How a Nanobody Meets a SpoIIAA-like Protein, One Substitution at a Time

The target is a SpoIIAA-like protein from Flavobacteriaceae; the sequence shown may be one domain of it.

Target sequence: MNIIDSPVNSKIIATYTISIGKIYIFDCYVVAEYNEGLHLSFDDYEDVINIIDMHFANRKFGYIANRVNSYSFLLTDAHKYHKALPNLHVYAVVYYSTLARQNVDLENRFFQFNRESFSELSSAIEWVKMAMSKIKETQC

The binder is a nanobody, and both chains are numbered sequentially as shown.

Starting nanobody: EVQLQASGGGLVQAGGSLRLSCAASRSFFPMKLMGWYRQAPGKQRELVASISRKGGEIYPDSVKGRFAISRDNAENTVYLQMNSLKPEDTAVYYCNTNDSSNKRFWGQGTQVTVSS

Co-folded model of the target and the binder:
């Protein structure tokens, strides 16, 4: 399910259309929906990182990769994401196929984030909101 | 510490234009991002434009194509050109910057009112 078709559509604070897809800002988390068929490297995320910095600065935030489209990224870039996003508290991935789930399981071997995968967007949102609510200074 | 002062607001008819200025008390070095935010009564503050040290510009879809951010490092000033203004653009506009540690510095706002 795309985030705009979800019950939380009315809670979107801002929407960004960038070269690699769409970024949706919420009060304490971000939803990313990237374009079909991309092969991403860390440099392709420059706009995403800057958008996050403008909205969250030094505040902790949750990140949801809503993979309604199929894309890949360079797994050896994982350390670059850790350096660029020190305030990413929880990382949810929503998959929509068995193959996509297998790809997420492989990715988890490269990341040090608190990262979980979900077969439903609603489950990912609930998990992120719950994890963020445990941080006393969050806006959730 | 940097002090920021936003100016250039006013009353304008829908479809009109305004140019906002944000003067900084010192050089933008070592500032990471410069941004414009707005807040309407009863609403959360929202980003409307940002420009990076490398000159990369970011706009939310609500203003993309209508607003343009620019900076003048010699004048220590950031501008927001607002075209095709709509009544929903009515807000107090603030400028903001952050350093490499993501510490934020806010300016005083300037009122923009767009009449139908």
């Amino acid at each position: 399910m795309n985030i705009i078709d979800s019950p939380v559509n009315s809670k979107i604070i801002a929407t960004y259309t960038i070269s690699i897809g769409k970024i949706y800002i919420f009060d304490c988390y971000v939803v990313a929906e990237y374009n079909e068929g991309l092969h991403l490297s860390f440099d392709d995320y420059e706009d995403v990182i800057n958008i996050i910095d403008m909205h969250f600065a030094n505040r902790k935030f949750g990140y949801i990769a809503n993979r309604v489209n199929s894309y890949s990224f360079l797994l050896t870039d994982a350390h670059k994401y850790h350096k660029a996003l020190p305030n990413l508290h929880v990382y949810a991935v929503v998959y929509y196929s068995t193959l996509a789930r297998q790809n997420v399981d492989l990715e988890n071997r490269f990341f040090q984030f608190n990262r979980e995968s979900f077969s439903e967007l609603s489950s990912a949102i609930e998990w992120v909101k719950m994890a963020m609510s445990k941080i006393k200074e969050t806006q959730c | 510490e940097v002090q920021l002062q936003a100016s250039g607001g006013g009353l304008v008819q829908a479809g009109g234009s305004l140019r906002l200025s944000c003067a900084a008390s010192r050089s933008f070095f070592p500032m990471k991002l410069m941004g414009w935010y707005r807040q309407a009564p009863g609403k959360q503050r929202e980003l409307v434009a940002s420009i990076s040290r490398k000159g990369g510009e970011i706009y939310p879809d609500s203003v993309k194509g209508r607003f343009a951010i620019s900076r003048d490092n010699a004048e220590n000033t950031v501008y927001l050109q607002m075209n095709s203004l709509k009544p929903e653009d009515t807000a107090v506009y603030y400028c903001n910057t952050n350093d490499s540690s993501n510490k934020r510095f806010w300016g005083q706002g300037t009122q923009v009112t767009v009449s139908s």

Every structure here is computed, and so is every outcome, so read each statement about binding as a prediction from models, not a measurement.

Begin in the first binding loop, CDR1, where glycine 35 only just reaches the target's Met54. What happens if a small polar side chain appears there, in a candidate with glycine 35 to serine? Predicted affinity stays about where it was, so the starting nanobody remains the working design, the name used here for the best version so far. Ser35 meets Met54 as lightly as the glycine did. Elsewhere, the binder's Ile58 no longer rests against Asn50 of the target, and the backbone of the binder's Asn102 gives up its hydrogen bond to Asn58. Serine is small, which probably explains why it is tolerated, though it adds nothing visible.

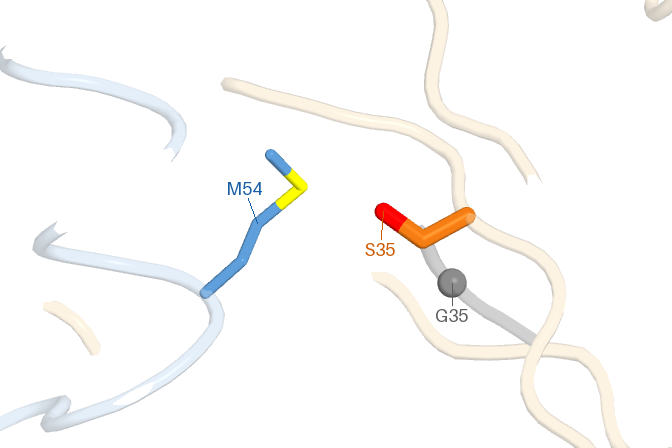
Glycine 35 to serine beside the target's Met54, with the old side chain in gray, the new one in orange and the target in blue. Each close-up shows one of several predicted models, with close polar atoms joined by dashes; some don't hold up in repeat predictions, and the text doesn't count them.

Now move to CDR3, the third binding loop. The backbone of serine 101 hydrogen-bonds to the target's Asn58, which lies in a loop. How does a candidate fare with the substitution serine 101 to aspartate? It is predicted to bind about as well as the working design, which stays unchanged. Yet the backbone hydrogen bond is gone, and Asp101 has only slight contact with Asn58. One would expect that loss to cost something, and the contacts do not explain why the prediction holds steady.

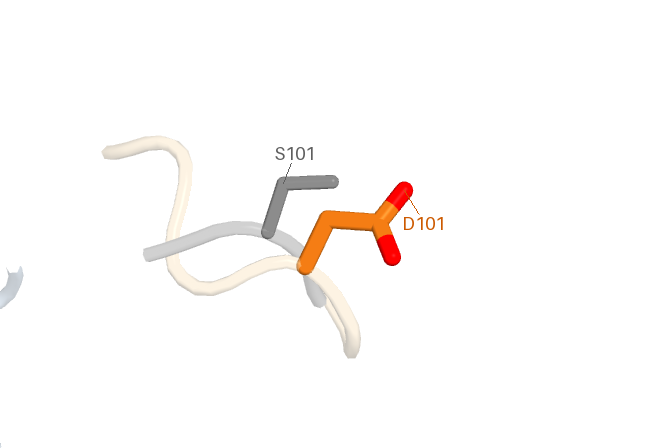
Serine 101 to aspartate in CDR3, where no target residue is close enough to be drawn.

CDR2, the second binding loop, faces a target helix. Serine 52 sits there, only grazing Asn50 of that helix. Suppose a candidate carries serine 52 to asparagine, which has a longer side chain with an amide at its end. What should we expect? Here predicted affinity increases, and the substitution is carried forward into the working design. Asn52 now hydrogen-bonds to the target's Glu46. The likely reason is reach: asparagine is larger than serine and still polar, so it can meet a charged partner that serine leaves alone.

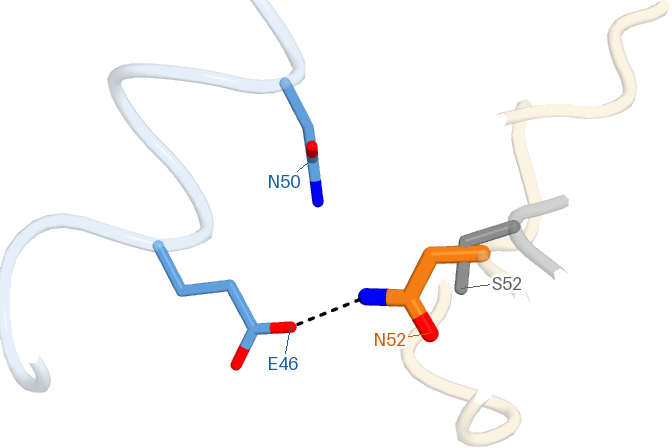
Serine 52 to asparagine in CDR2, with the target's Glu46 and Asn50.

Return to position 35, still a glycine in the working design and still just brushing Met54. Serine has been tried there. What about a large aromatic ring, with glycine 35 to tyrosine? This candidate is predicted to bind far worse, and the working design keeps its glycine. The modelling gives no placement of the variant on the target that can be trusted, so there are no new contacts to read. Size is the probable culprit, since a tyrosine needs far more room than a glycine or a serine.

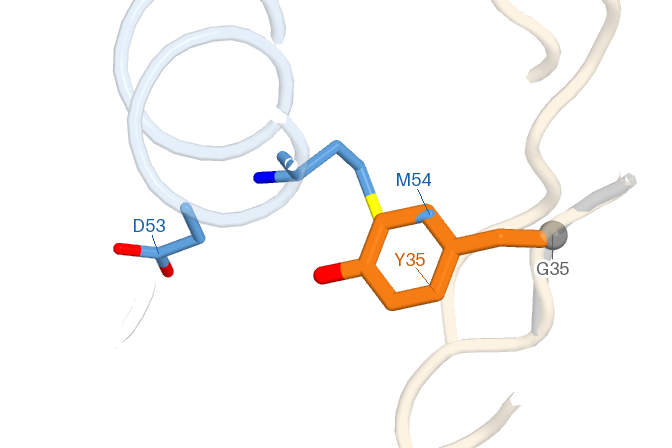
Glycine 35 to tyrosine, with the variant laid onto the earlier design's pose near the target's Asp53 and Met54.

Asn52 of the binder now holds a hydrogen bond to Glu46. Does it matter whether that side chain is neutral or charged? Asparagine 52 to aspartate asks exactly this, because the two side chains are nearly the same size. The answer is no clear change in predicted affinity, and asparagine stays. In the model, the new Asp52 places a negative charge close to the negative Glu46, and the hydrogen bond is no longer seen. Like charges repel, so a penalty would be reasonable, but none appears. The contacts leave this unexplained, and they caution us against putting too high a price on that one hydrogen bond.

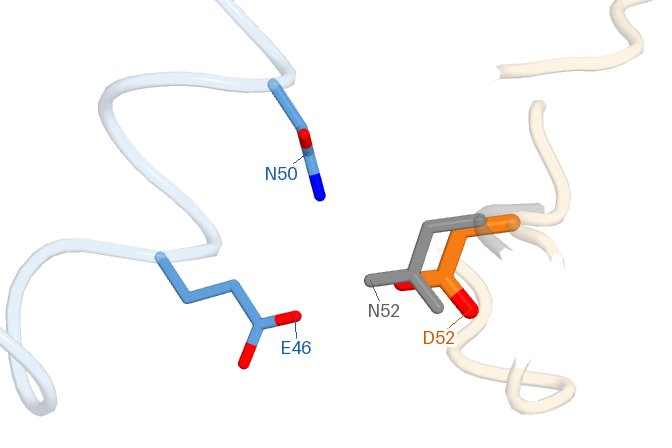
Asparagine 52 to aspartate, with the target's Glu46 and Asn50.

The next candidate carries two substitutions together: lysine 32 to asparagine in CDR1 and arginine 104 to lysine in CDR3. Before the change, Lys32 forms a salt bridge with the target's Asp53. The side chain of Arg104 hydrogen-bonds to the backbone of Asp53 and Met54 and lies against Met54 and Ala57. Can the interface absorb both changes? The pair is expected to reduce affinity greatly, and neither is kept. No reliable placement on the target comes out of the modelling, so the new contacts are unknown. Asparagine cannot replace lysine's positive charge opposite Asp53, which may be part of the trouble, but this candidate cannot divide the blame between its two substitutions.

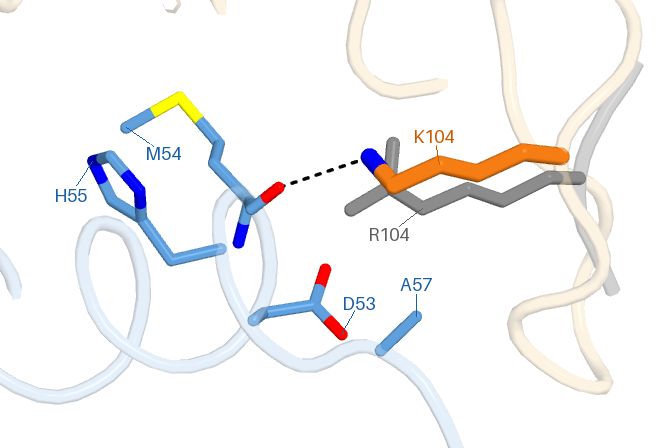
Arginine 104 to lysine, with the target's Asp53, Met54, His55 and Ala57.

Consider a residue with no lasting contact at all: glycine 56, in CDR2. What might glycine 56 to lysine do, when the facing helix carries acidic residues? Predicted affinity increases, and Lys56 joins the working design. The new side chain forms a salt bridge with the target's Asp47, and opposite charges attracting is the simplest explanation. The CDR3 contacts shift as well. The side chain of Asn98 now hydrogen-bonds to the backbone of Asp53, while Asn102 hydrogen-bonds to Asp53 and rests against it. Arg104, in turn, loses its contact with the side of Met54.

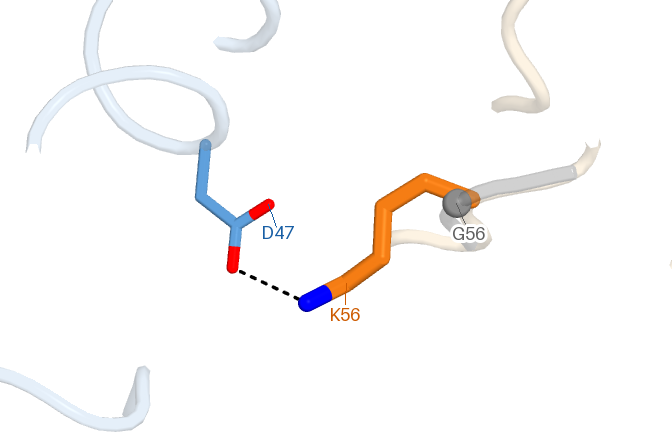
Glycine 56 to lysine, with the target's Asp47.

If a lysine can pair with one acid, could another pair with its neighbor? Asn52 hydrogen-bonds to Glu46, so take a candidate with asparagine 52 to lysine. It is predicted to bind worse, and asparagine remains. Lys52 does form a salt bridge with Glu46, and it also lies along Asn50. Meanwhile Leu33 loses Asn50, Ile58 loses Asp47, and Asn98 loses its hydrogen bond to the backbone of Asp53. A plausible reading is that the longer side chain disturbs its neighbors by more than the added charge pair repays.

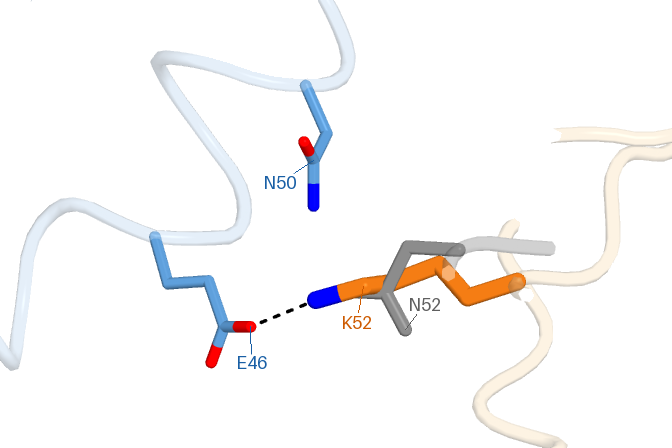
Asparagine 52 to lysine, with the target's Glu46 and Asn50.

Back in CDR1, Lys32 holds its salt bridge with Asp53. Arginine is also positively charged, so is lysine 32 to arginine an even exchange? Not according to the model: the candidate is expected to reduce affinity, and the working design keeps lysine. The salt bridge to Asp53 survives with Arg32, and Arg104 regains contact with Met54. But Asn98 and Asn102 both lose their contacts with Asp53. Arginine's bulkier charged group perhaps crowds the space around that acid, so the charge alone does not settle the matter.

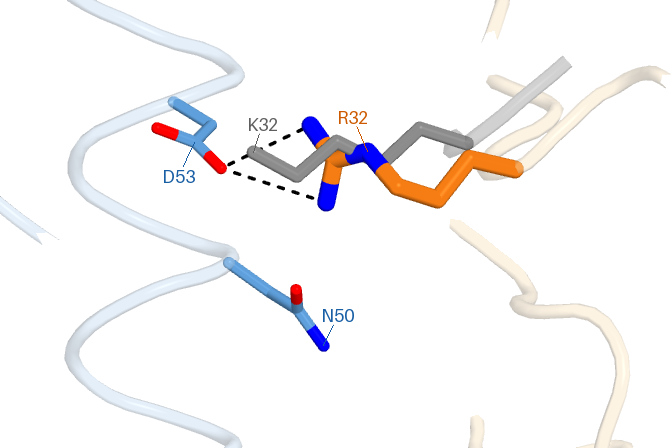
Lysine 32 to arginine, with the target's Asn50 and Asp53.

Asn102, in CDR3, is a busy residue. Its side chain hydrogen-bonds to Asp53 and to the backbone of Ala57, it rests against both residues, and its own backbone hydrogen-bonds to Asn58. Would the same amide on a slightly longer side chain do as well? Asparagine 102 to glutamine puts that to the test, and predicted affinity decreases, so the asparagine stays. Gln102 keeps no steady contact with the target. Asn98 takes up a hydrogen bond to Asp53 and lies against it, but the salt bridge from Lys32 disappears. Side-chain length seems to matter here, since the chemical group is the same.

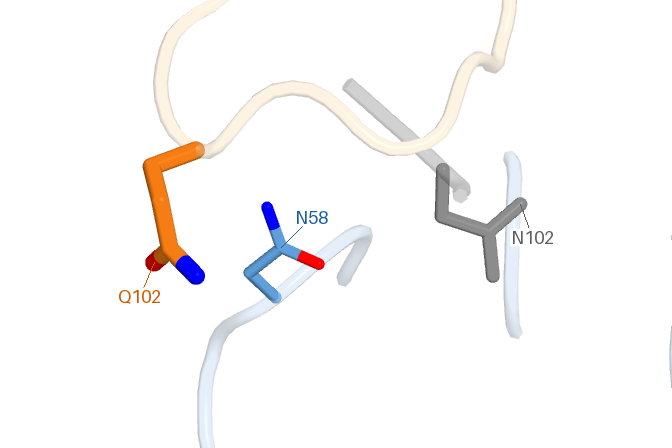
Asparagine 102 to glutamine, with the old binder laid onto the new pose near the target's Asn58.

Position 52 has now held aspartate and lysine in passing, and asparagine still bonds to Glu46. What would a broad aromatic side chain do there, in asparagine 52 to tyrosine? The candidate is predicted to bind worse than the working design, which does not change. Tyr52 turns to Asn50, with a hydrogen bond and close contact, in place of Glu46. Leu47 of the binder loses His55, and Asn98 and Asn102 lose their hydrogen bonds at Asp53. As with lysine, a bulkier residue probably upsets the contacts around it.

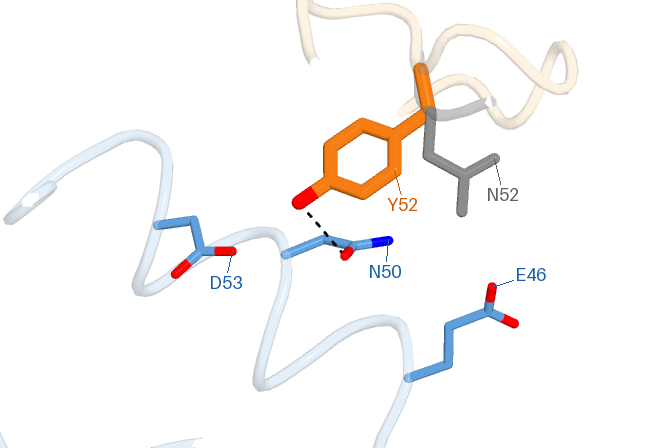
Asparagine 52 to tyrosine, with the target's Glu46, Asn50 and Asp53.

Here is another pair: leucine 33 to isoleucine in CDR1, with serine 101 to threonine in CDR3. Leu33 rests against Asn50 and Met54, and the backbone of Ser101 hydrogen-bonds to Asn58. Are such modest substitutions harmless? The model says not: predicted affinity decreases, and both are set aside. Ile33 touches Met54 but no longer Asn50, while Thr101 keeps the backbone hydrogen bond. Asn98 and Asn102 again lose their contacts with Asp53. The altered shape at position 33 may contribute, but the two substitutions were never separated.

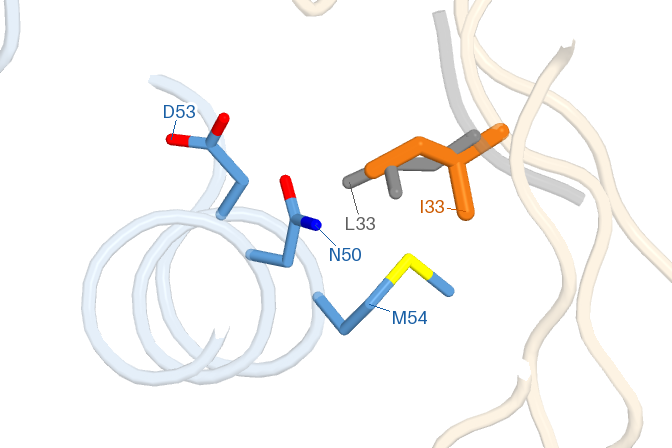
Leucine 33 to isoleucine, with the target's Asn50, Asp53 and Met54.

Near the end of CDR2, Ile58 lies against Tyr16, Asp47 and Ile51 of the target. Proline is also nonpolar, so does isoleucine 58 to proline preserve the fit? The substitution is expected to reduce affinity, and isoleucine stays. Pro58 touches Ile18, Asp47 and Ile51, and Glu57 of the binder gains a hydrogen bond and contact with Asn50. Against that, Asn52 loses Glu46, Lys56 loses its salt bridge with Asp47, and Leu33 loses Asn50. Proline restricts the backbone, which could well have shifted the rest of the loop.

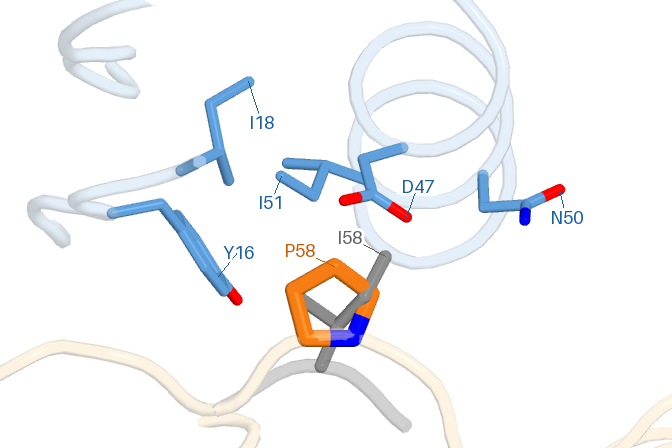
Isoleucine 58 to proline, with the target's Tyr16, Ile18, Asp47, Asn50 and Ile51.

In the working design, the side chain of Arg104 hydrogen-bonds to the backbone of Met54 and rests against Ala57. Does this spot in CDR3 need a positive charge? Arginine 104 to glutamine removes the charge but keeps a long polar side chain. This candidate is predicted to bind better, and Gln104 is carried forward. It still rests against Ala57, though the hydrogen bond to Met54 is not seen in this model. Far from the change, Lys54 in CDR2 gains a salt bridge with Glu46. That new charge pair may help, but the contacts do not show how position 104 would bring it about.

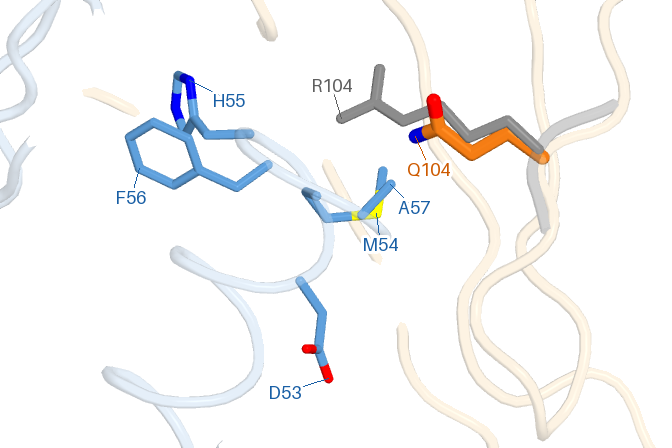
Arginine 104 to glutamine, with the target's Asp53, Met54, His55, Phe56 and Ala57.

Two neighbors in CDR2 now change together: glutamate 57 to alanine and isoleucine 58 to valine. Glu57 has no lasting contact with the target, while Ile58 lies against Tyr16, Asp47 and Ile51. What does the pair do? It is expected to enhance affinity, and both substitutions enter the working design. Ala57 comes just within reach of Asp47. Val58 keeps Asp47 and Ile51 and exchanges Tyr16 for Asn50, and Lys56 now also lies along Glu46. Removing a negative charge near the target's acids is a sensible explanation, but the share owed to each substitution is unknown.

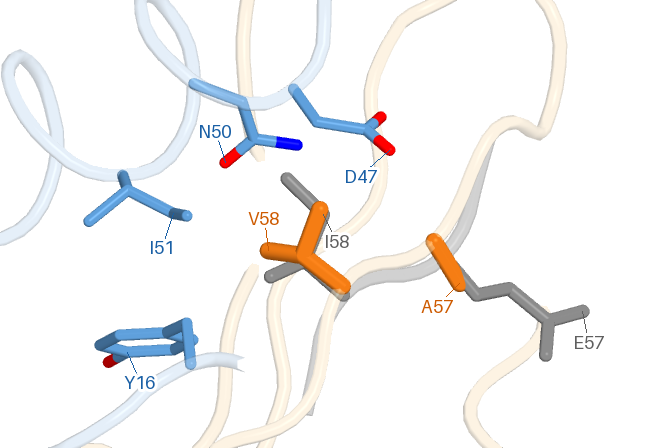
Isoleucine 58 to valine and glutamate 57 to alanine, with the target's Tyr16, Asp47, Asn50 and Ile51.

Lys56 now pairs with Asp47 and lies against Glu46. Could an aromatic ring serve in its place, through lysine 56 to phenylalanine? The candidate is predicted to bind far worse, and lysine stays. Phe56 still rests against Glu46, and so does Lys54, but the salt bridge with Asp47 is lost, as is the contact between Asp61 of the binder and the target's Thr17. Phenylalanine has no charge to offer an acid, which is probably the heart of it.

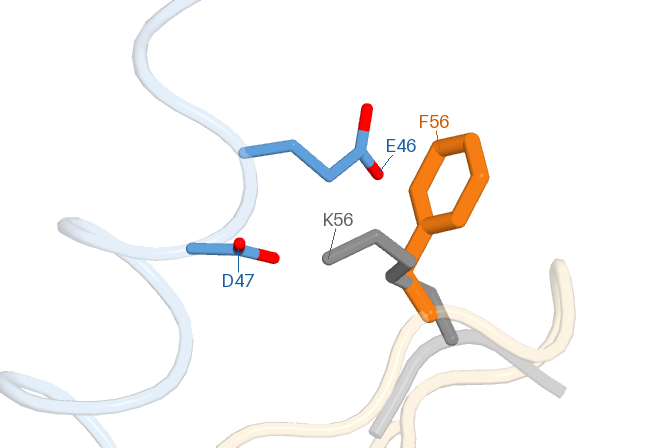
Lysine 56 to phenylalanine, with the target's Glu46 and Asp47.

Last comes tyrosine 59, also in CDR2, which makes only faint contact with the target's Tyr16. Is its hydroxyl group needed? Tyrosine 59 to phenylalanine removes that group and keeps the ring. Predicted affinity is essentially unchanged, and the working design keeps its tyrosine. Phe59 meets Tyr16 just as faintly, so the hydroxyl appears to do little for binding.

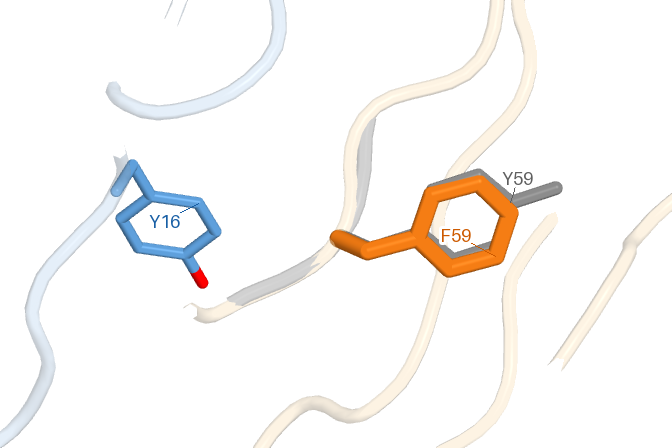
Tyrosine 59 to phenylalanine, with the target's Tyr16.

The best design overall is therefore the one carrying asparagine 52, lysine 56, alanine 57, valine 58 and glutamine 104, and it is predicted to bind far better than the starting nanobody.

Final nanobody: EVQLQASGGGLVQAGGSLRLSCAASRSFFPMKLMGWYRQAPGKQRELVASINRKGKAVYPDSVKGRFAISRDNAENTVYLQMNSLKPEDTAVYYCNTNDSSNKQFWGQGTQVTVSS

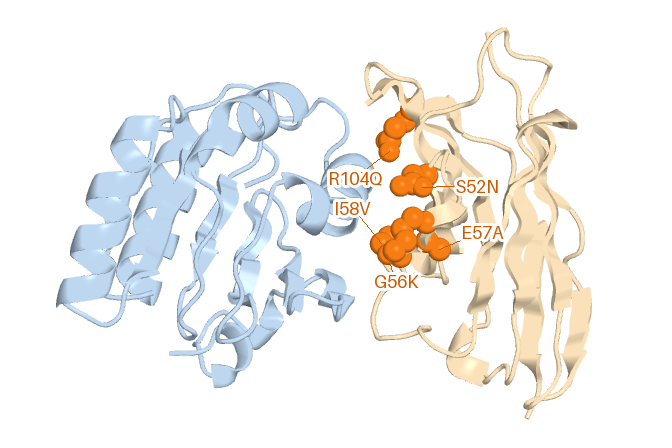
The whole final complex, with the target in pale blue, the binder in pale orange and the side chains that differ from the start as orange spheres.

What does this target want from a binder? Above all, the predictions favor positive charge facing its acidic helix. Lysine at 56 pairs with Asp47, and phenylalanine there is predicted to be very costly. Lysine at 32 pairs with Asp53, and even arginine does less well. In the final model Lys54 also pairs with Glu46, though position 54 was never varied. Charge must still fit its place: at 52, asparagine is favored over serine, lysine and tyrosine, while aspartate does about as well.

In CDR3, the predictions favor asparagine at 102, where glutamine is too long a stand-in, and glutamine over arginine at 104. Lysine at 104 was seen only beside a change at 32, so its own effect is open. Position 101 tolerates aspartate. A compact nonpolar residue suits 58, where valine came in alongside alanine 57 and proline is disfavored. Leucine at 33 looks worth keeping, though isoleucine was tried only in a pair. Position 35 should stay small.

The untested framework residues Tyr37, Leu47 and Asp61 also make contacts in the final model, with Asp61 pairing with the target's Lys22, so they are best left alone without further evidence. What to avoid, then, is bulk at 35 or 52, proline at 58, and the loss of lysine at 56.